Designing a minibinder against a YqcC family protein

A phenylalanine sits in one of the target's loops, with a proline just before it and an isoleucine close behind. Together with a neighbouring helix, it makes a greasy patch edged with polar side chains. Our target is a YqcC family protein from Halomonadaceae, and our binder is a helical protein of 76 residues.

Here is the target: MTQHQELREALSNLEAALQAADLWTIVQPEAKAFESTQPFCIDTMTLPQWLRFLLVPRLWSLIDAKATLPTNSQIAPAAEVYMQDYSLGARQSVVGALQKLDRVMNEGGRS

And here is the starting binder: MRDRIRRLRRQIMAAIRIIRRLVRQNNPRSRRSIRFLLRFLRFLLREYRRHAGPDDRFYEIVREAEEVMRYAYRFR

Backbone model:
């Protein structure tokens, strides 16, 4: 299985985890919010907004273009911090999906 | 406002716990995560200082966060 195929599966799993946690159907941020220079646009949007409207579309675009994937991805640790106020189930499922996503991008799809 | 302060406290304490765990594990692959979490913690502290009043809980949390940042700096 190629790294892009593994990423496609991990990304689909992330989308499913967000839907199951009721974090997928959310308001799109205003265009200005995407101009943030802070990690994960944390000053202008929520983490679910960043995942749904920035990360997920960007990764699908890279997969579809067969482009070079990001390295040094550290989304799962940030999500664990961010989601302290969320239910344990939502936090565990979303962080777990993000751990797999980080691993695929950081390890070049080693299976 | 009061929910924001409570949320920031929880996030700061979680970042502190996670950074300490990663440093204790001493895994070279964790150094990148520690760097990101230190940036995230620094941002959370800035927001906390902006919104929280200066009481005993505030000073305790800030002191603990600054302690972990000093300790973890060597492992990033």
């Amino acid at each position: 299985m190629t790294q892009h195929q593994e990423l496609r599966e991990a990304l689909s799993n992330l989308e499913a985890a967000l839907q199951a946690a009721d974090l997928w159907t959310i308001v799109q941020p205003e265009a200005k919010a995407f101009e943030s220079t802070q990690p994960f646009c944390i000053d202008t949007m929520t983490l679910p907004q960043w995942l749904r409207f920035l990360l997920v579309p960007r990764l699908w675009s890279l997969i579809d273009a067969k482009a070079t994937l990001p390295t040094n991805s550290q989304i799962a640790p940030a999500a664990e911090v961010y989601m302290q106020d969320y239910s344990l189930g939502a936090r565990q499922s979303v962080v777990g999906a993000l751990q797999k996503l980080d691993r695929v991008m950081n390890e070049g799809g080693r299976s | 406002m009061r929910d924001r302060i409570r949320r920031l406290r929880r996030q700061i304490m979680a970042a502190i716990r996670i950074i300490r765990r990663l440093v204790r594990q001493n895994n070279p692959r964790s150094r990148r995560s520690i760097r990101f979490l230190l940036r995230f913690l620094r941002f959370l502290l800035r927001e906390y200082r902006r919104h929280a009043g200066p009481d005993d809980r505030f000073y305790e949390i800030v002191r603990e966060a600054e302690e972990v940042m000093r300790y973890a700096y060597r492992f990033r």

Every structure and outcome we will see is a model's prediction, and experiments might find otherwise. Each candidate makes its substitutions in the current lead, the best binder so far, and is compared with it.

1. We begin with F36V, on the binder's second helix, where Phe36 rests against target Gln74. The modelled interface improves, making this the current lead. Val36 still meets Gln74 and also touches target Phe40, so a compact hydrophobic side chain seems to fit better between them.

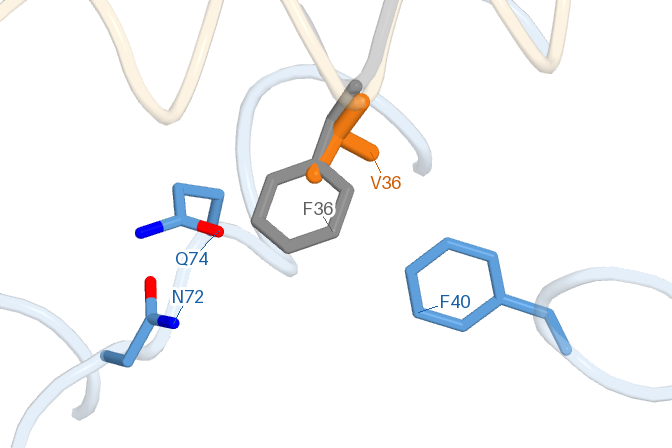
F36V near target Phe40, Asn72 and Gln74, with the old side chain gray, the new one orange and the target's residues blue. Only one of the repeated predictions is pictured each time, with dashes for its possible hydrogen bonds; the text follows the consensus of the predictions, so the two can differ.

2. A turn away comes S33A. In the current lead, Ser33 only grazes target Gln74 and Pro77. With this substitution the modelled interface improves, and we carry it forward. Ala33 settles against Gln74, probably because a small, helix-friendly methyl group suits the spot better than an underused hydroxyl.

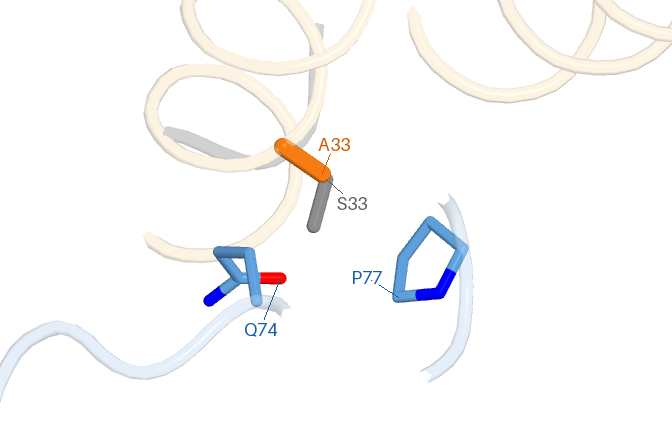
S33A beside target Gln74 and Pro77.

3. Next is R39S, also on the second helix, where Arg39 lies against target Pro39. The modelled interface deteriorates. Ser39 hardly reaches the proline, while binder Val36 loses target Gln74 and binder Phe43 loses target Gln38. Losing either length or positive charge could be responsible.

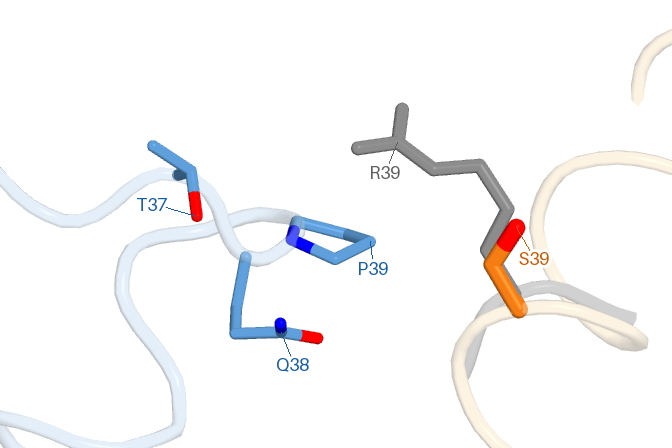
R39S with target Thr37, Gln38 and Pro39.

4. R74H takes us to the third helix, where Arg74 has no lasting contact with the target. The modelled interface is essentially unchanged, and the current lead stands. His74 finds no partner either, as we might expect away from the binding face.

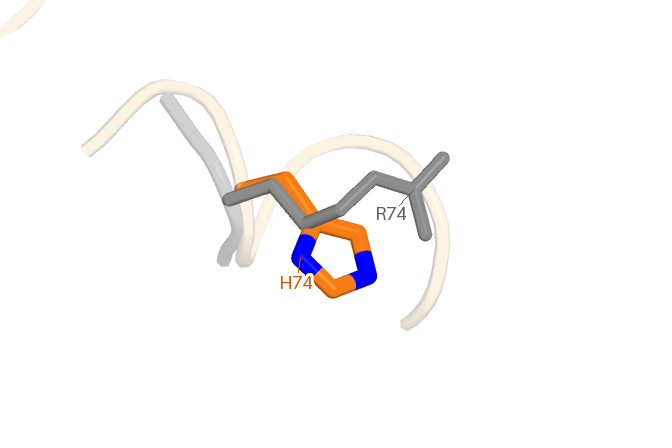
R74H, with no target residue near enough to draw.

5. Back on the second helix, F43S replaces a ring lying across target Gln38, Ile42 and Asp43. The modelled interface holds level, so we keep phenylalanine. Ser43 hydrogen-bonds to Gln38 and touches target Pro39, and binder Arg17 gains a hydrogen bond to target Gln84. These gains may offset the missing ring, binder Ala33's lost contact, and binder Glu47's approach to the like-charged Asp43.

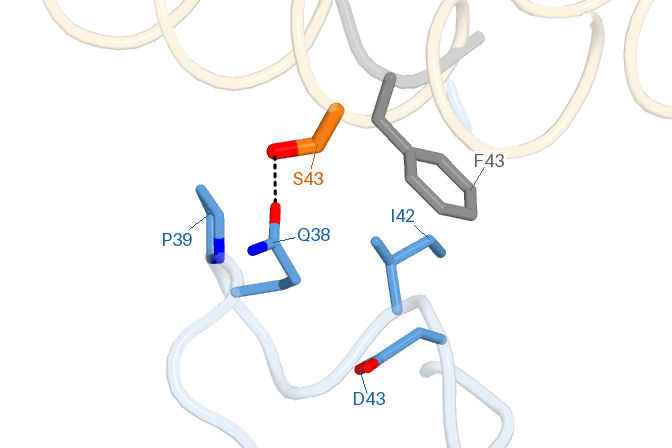
F43S among target Gln38, Pro39, Ile42 and Asp43.

6. F40Y adds a hydroxyl to binder Phe40, which nestles among the target's own Phe40, Ile42, Ala78, Val81 and Tyr82. Here the modelled interface deteriorates sharply. Tyr40 loses both aromatic partners, and binder Arg32 and Val36 come away from target Gln74. The pocket probably accommodates a polar tip poorly.

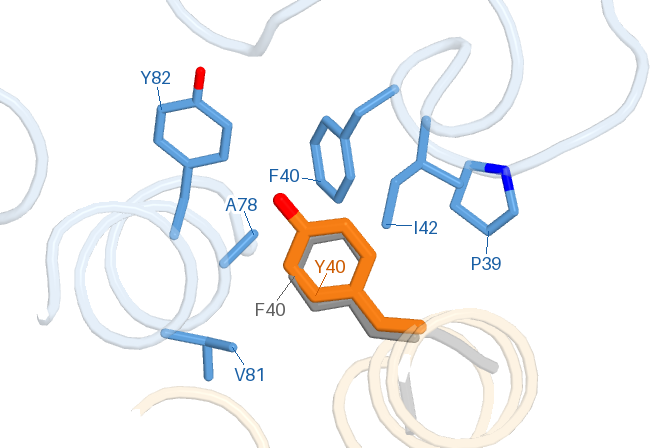
F40Y amid target Phe40, Ile42, Ala78, Val81 and Tyr82.

7. On the first helix we have A15R, where Ala15 sits against target Val81. The modelled interface deteriorates severely. No reliable binding arrangement emerges, so we cannot read new contacts, but a long, charged side chain is unlikely to fit where a methyl group met valine.

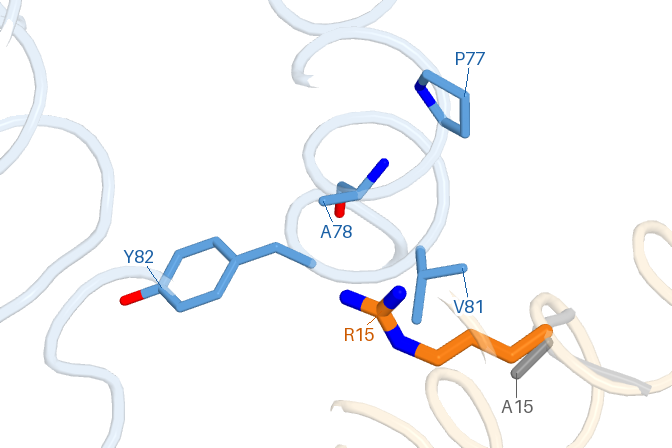
A15R, laid onto the earlier design's pose, near target Pro77, Ala78, Val81 and Tyr82.

8. R39E reverses the charge of the arginine resting on target Pro39. The result is a modelled interface that deteriorates. Glu39 only brushes the proline, and the binder's and target's Phe40 rings part. Like serine, glutamate lacks positive charge, which may matter near a loop carrying target Asp43.

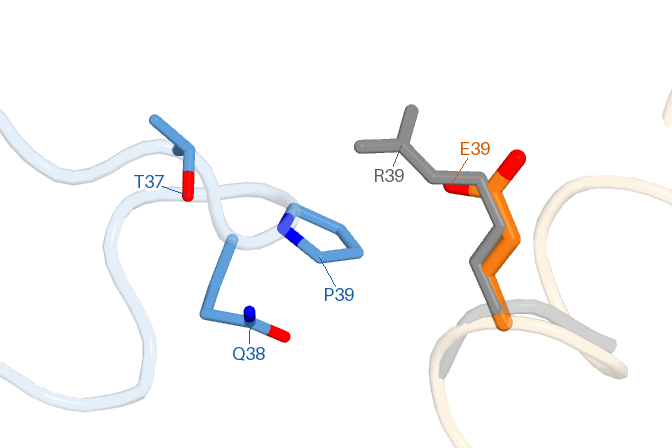
R39E with target Thr37, Gln38 and Pro39.

9. With F43L, leucine replaces the ring spanning target Gln38, Ile42 and Asp43. The modelled interface deteriorates a great deal. Leu43 keeps only Gln38, the Phe40 rings separate, and binder Val36 loses target Gln74. Since serine was tolerated, size alone cannot explain this; perhaps leucine offers neither a ring's coverage nor a compensating hydrogen bond.

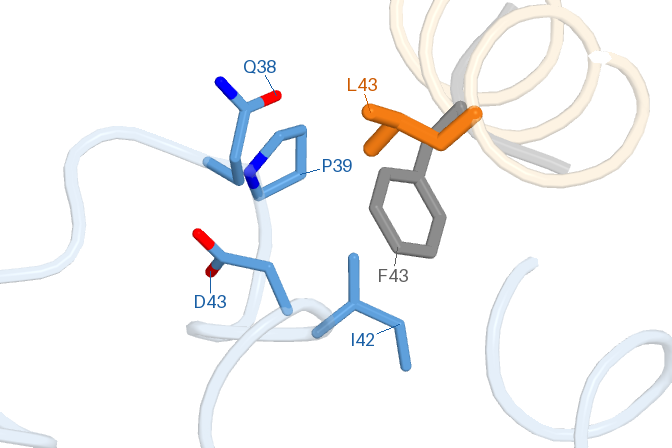
F43L among target Gln38, Pro39, Ile42 and Asp43.

10. Now consider R10N/R29N. Arg10, on the first helix, forms a salt bridge with target Asp85, and Arg29, on the second, forms one with target Glu107. The modelled interface improves, and the pair enters the current lead. Asn10 hydrogen-bonds to Asp85 and Asn29 to target Gln74. Short amides may suit these edges better than flexible arginines, though we cannot credit either substitution alone.

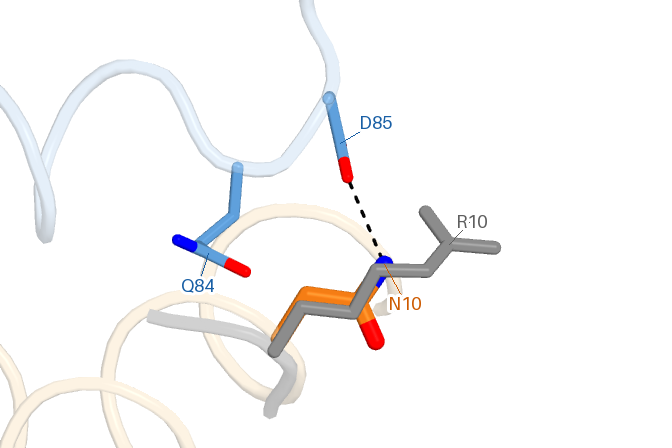
R10N, one substitution of the pair, beside target Gln84 and Asp85.

11. I18L moves a branch point in the first-helix residue that leans on target Glu80. We see little change in the modelled interface, and isoleucine stays. Leu18 touches target Pro77 instead, apparently trading one contact for another of similar worth.

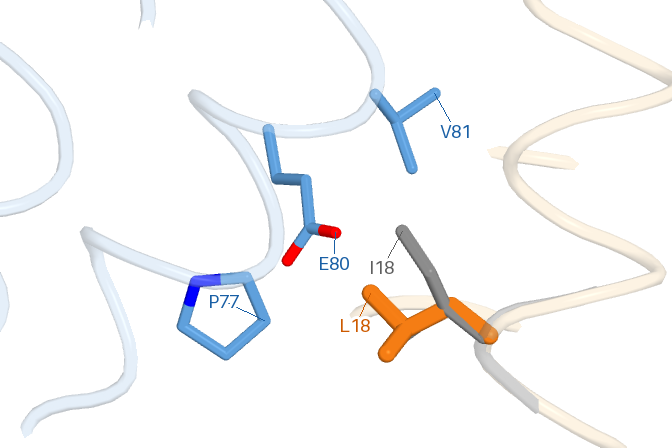
I18L near target Pro77, Glu80 and Val81.

12. F40E puts an acid in place of the ring that now contacts target Phe40, Ile42, Val81 and Tyr82. The modelled interface deteriorates drastically. Glu40 touches only target Ala78 and Tyr82, and binder Gln11 loses its hydrogen bond to Tyr82's backbone. Burying a charge among greasy side chains is probably costly.

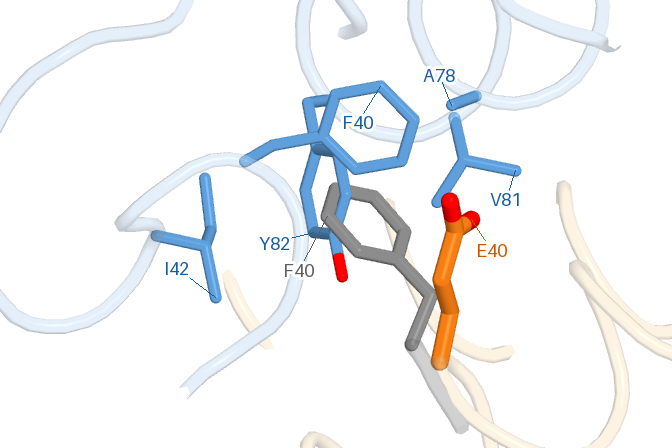
F40E amid target Phe40, Ile42, Ala78, Val81 and Tyr82.

13. L37F/F40Y changes neighbours on the second helix: Leu37, against target Pro77, and Phe40, in the hydrophobic pocket. Under this pair, the modelled interface deteriorates. Phe37 reaches target Phe40, Pro77 and Ala78, but Tyr40 misses target Tyr82, and binder Asn29 loses its hydrogen bond. The setback is milder than with F40Y alone, but the lead has changed since, so we cannot conclude that Phe37 helps.

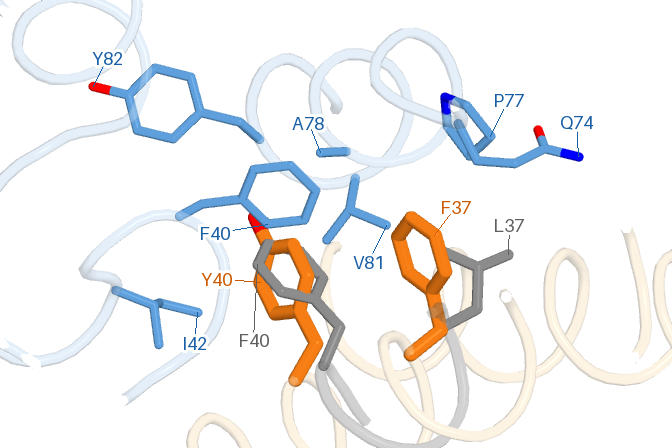
L37F/F40Y with target Phe40, Ile42, Pro77, Ala78, Val81 and Tyr82.

14. F43Y adds a hydroxyl to the ring over target Gln38, Ile42 and Asp43. The modelled interface stays much the same, as does our current lead. Tyr43 preserves those contacts, suggesting that this more polar edge has room for a hydroxyl.

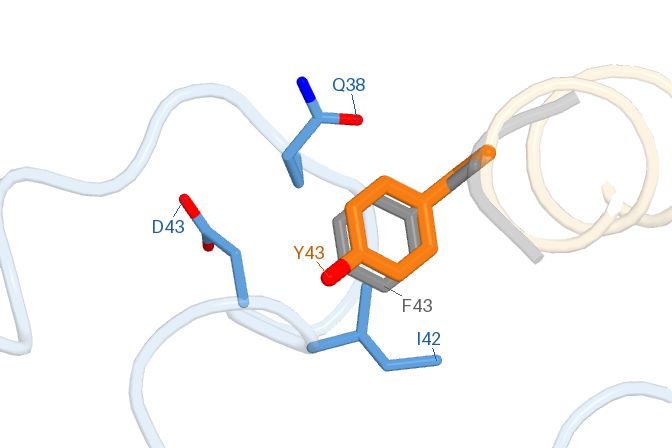
F43Y against target Gln38, Ile42 and Asp43.

15. In R32F, we replace a second-helix arginine that hydrogen-bonds to target Asn72 and lies along it and Gln74. This time the modelled interface deteriorates steeply. Phe32 touches both but cannot make the hydrogen bond, and binder Asn29 and Val36 lose their hold on Gln74. This amide-rich loop seems to need a polar partner.

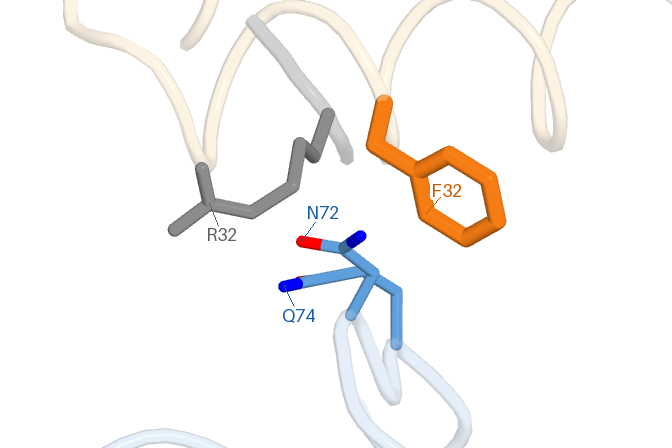
R32F beside target Asn72 and Gln74.

16. Q11F returns us to the first helix, where Gln11 rests on target Val81 and Tyr82 and hydrogen-bonds to the latter's backbone. The modelled interface deteriorates by a wide margin. Phe11 retains the packing without the hydrogen bond; binder Asn10 and Arg32 lose theirs too, and binder Phe40 leaves Tyr82. The glutamine likely helps position the binder as a whole.

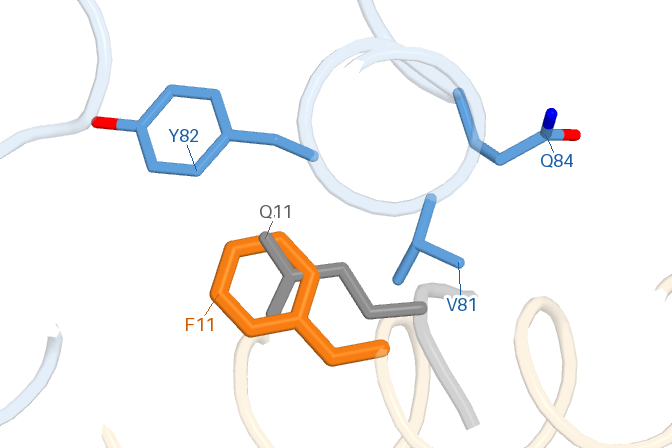
Q11F near target Val81, Tyr82 and Gln84.

17. R39K exchanges the arginine on target Pro39 for another long, positive residue. The modelled interface is about as good as before, and arginine stays. Lys39 scarcely meets the proline, just like serine and glutamate, so that contact does not explain the difference. Positive charge on a long side chain is the likelier requirement.

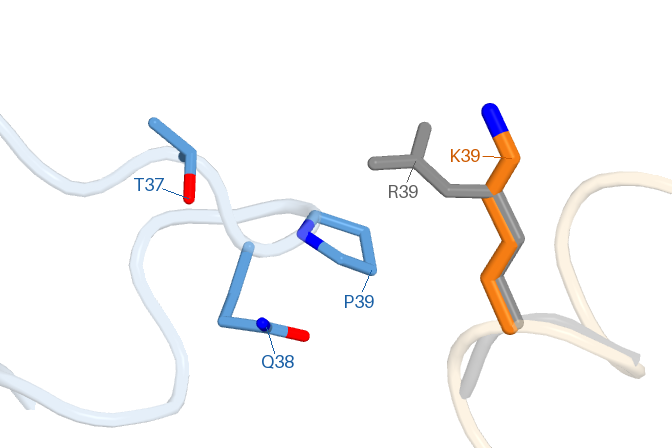
R39K with target Thr37, Gln38 and Pro39.

Our best design is therefore candidate 10, carrying R10N/R29N/S33A/F36V. Its interface is confidently predicted and, in the model, far better than the starting one.

Here is its sequence: MRDRIRRLRNQIMAAIRIIRRLVRQNNPNSRRAIRVLLRFLRFLLREYRRHAGPDDRFYEIVREAEEVMRYAYRFR

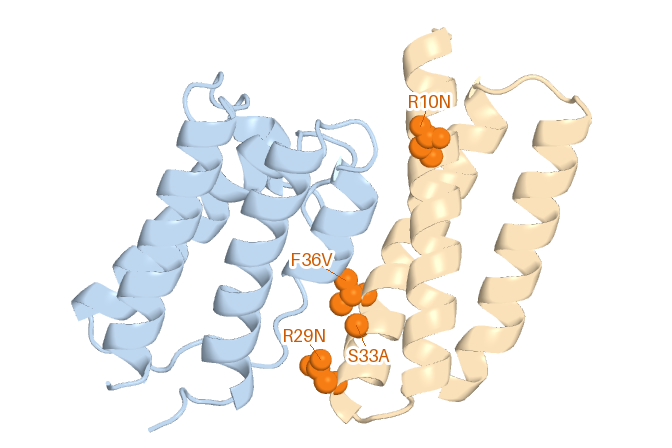
The final complex, with the target pale blue, the binder pale orange and the side chains that differ from the start as orange spheres.

So what does this target want? The predictions favor a hydrophobic centre, with binder Phe40 among target Phe40, Ile42, Val81 and Tyr82, and neither tyrosine nor glutamate in its place. Around it, they favor compact side chains on the binder: Val36 and Ala33 against target Gln74, and Ala15, rather than a bulky arginine, against target Val81. Binder Leu37 covers target Pro77, and position 18 accepts isoleucine or leucine.

At the edges, the predictions favor hydrogen bonds. Binder Gln11 holds the backbone of target Tyr82 and binder Arg32 holds target Asn72, and phenylalanine is to be avoided at both. Binder Asn10 and Asn29, tested only together, meet target Asp85 and Gln74. Binder position 39 prefers arginine or lysine to serine or glutamate, while position 43 accepts phenylalanine, tyrosine or even serine, but not leucine. In these models, extra hydrophobic bulk is a poor trade for a well-placed hydrogen bond.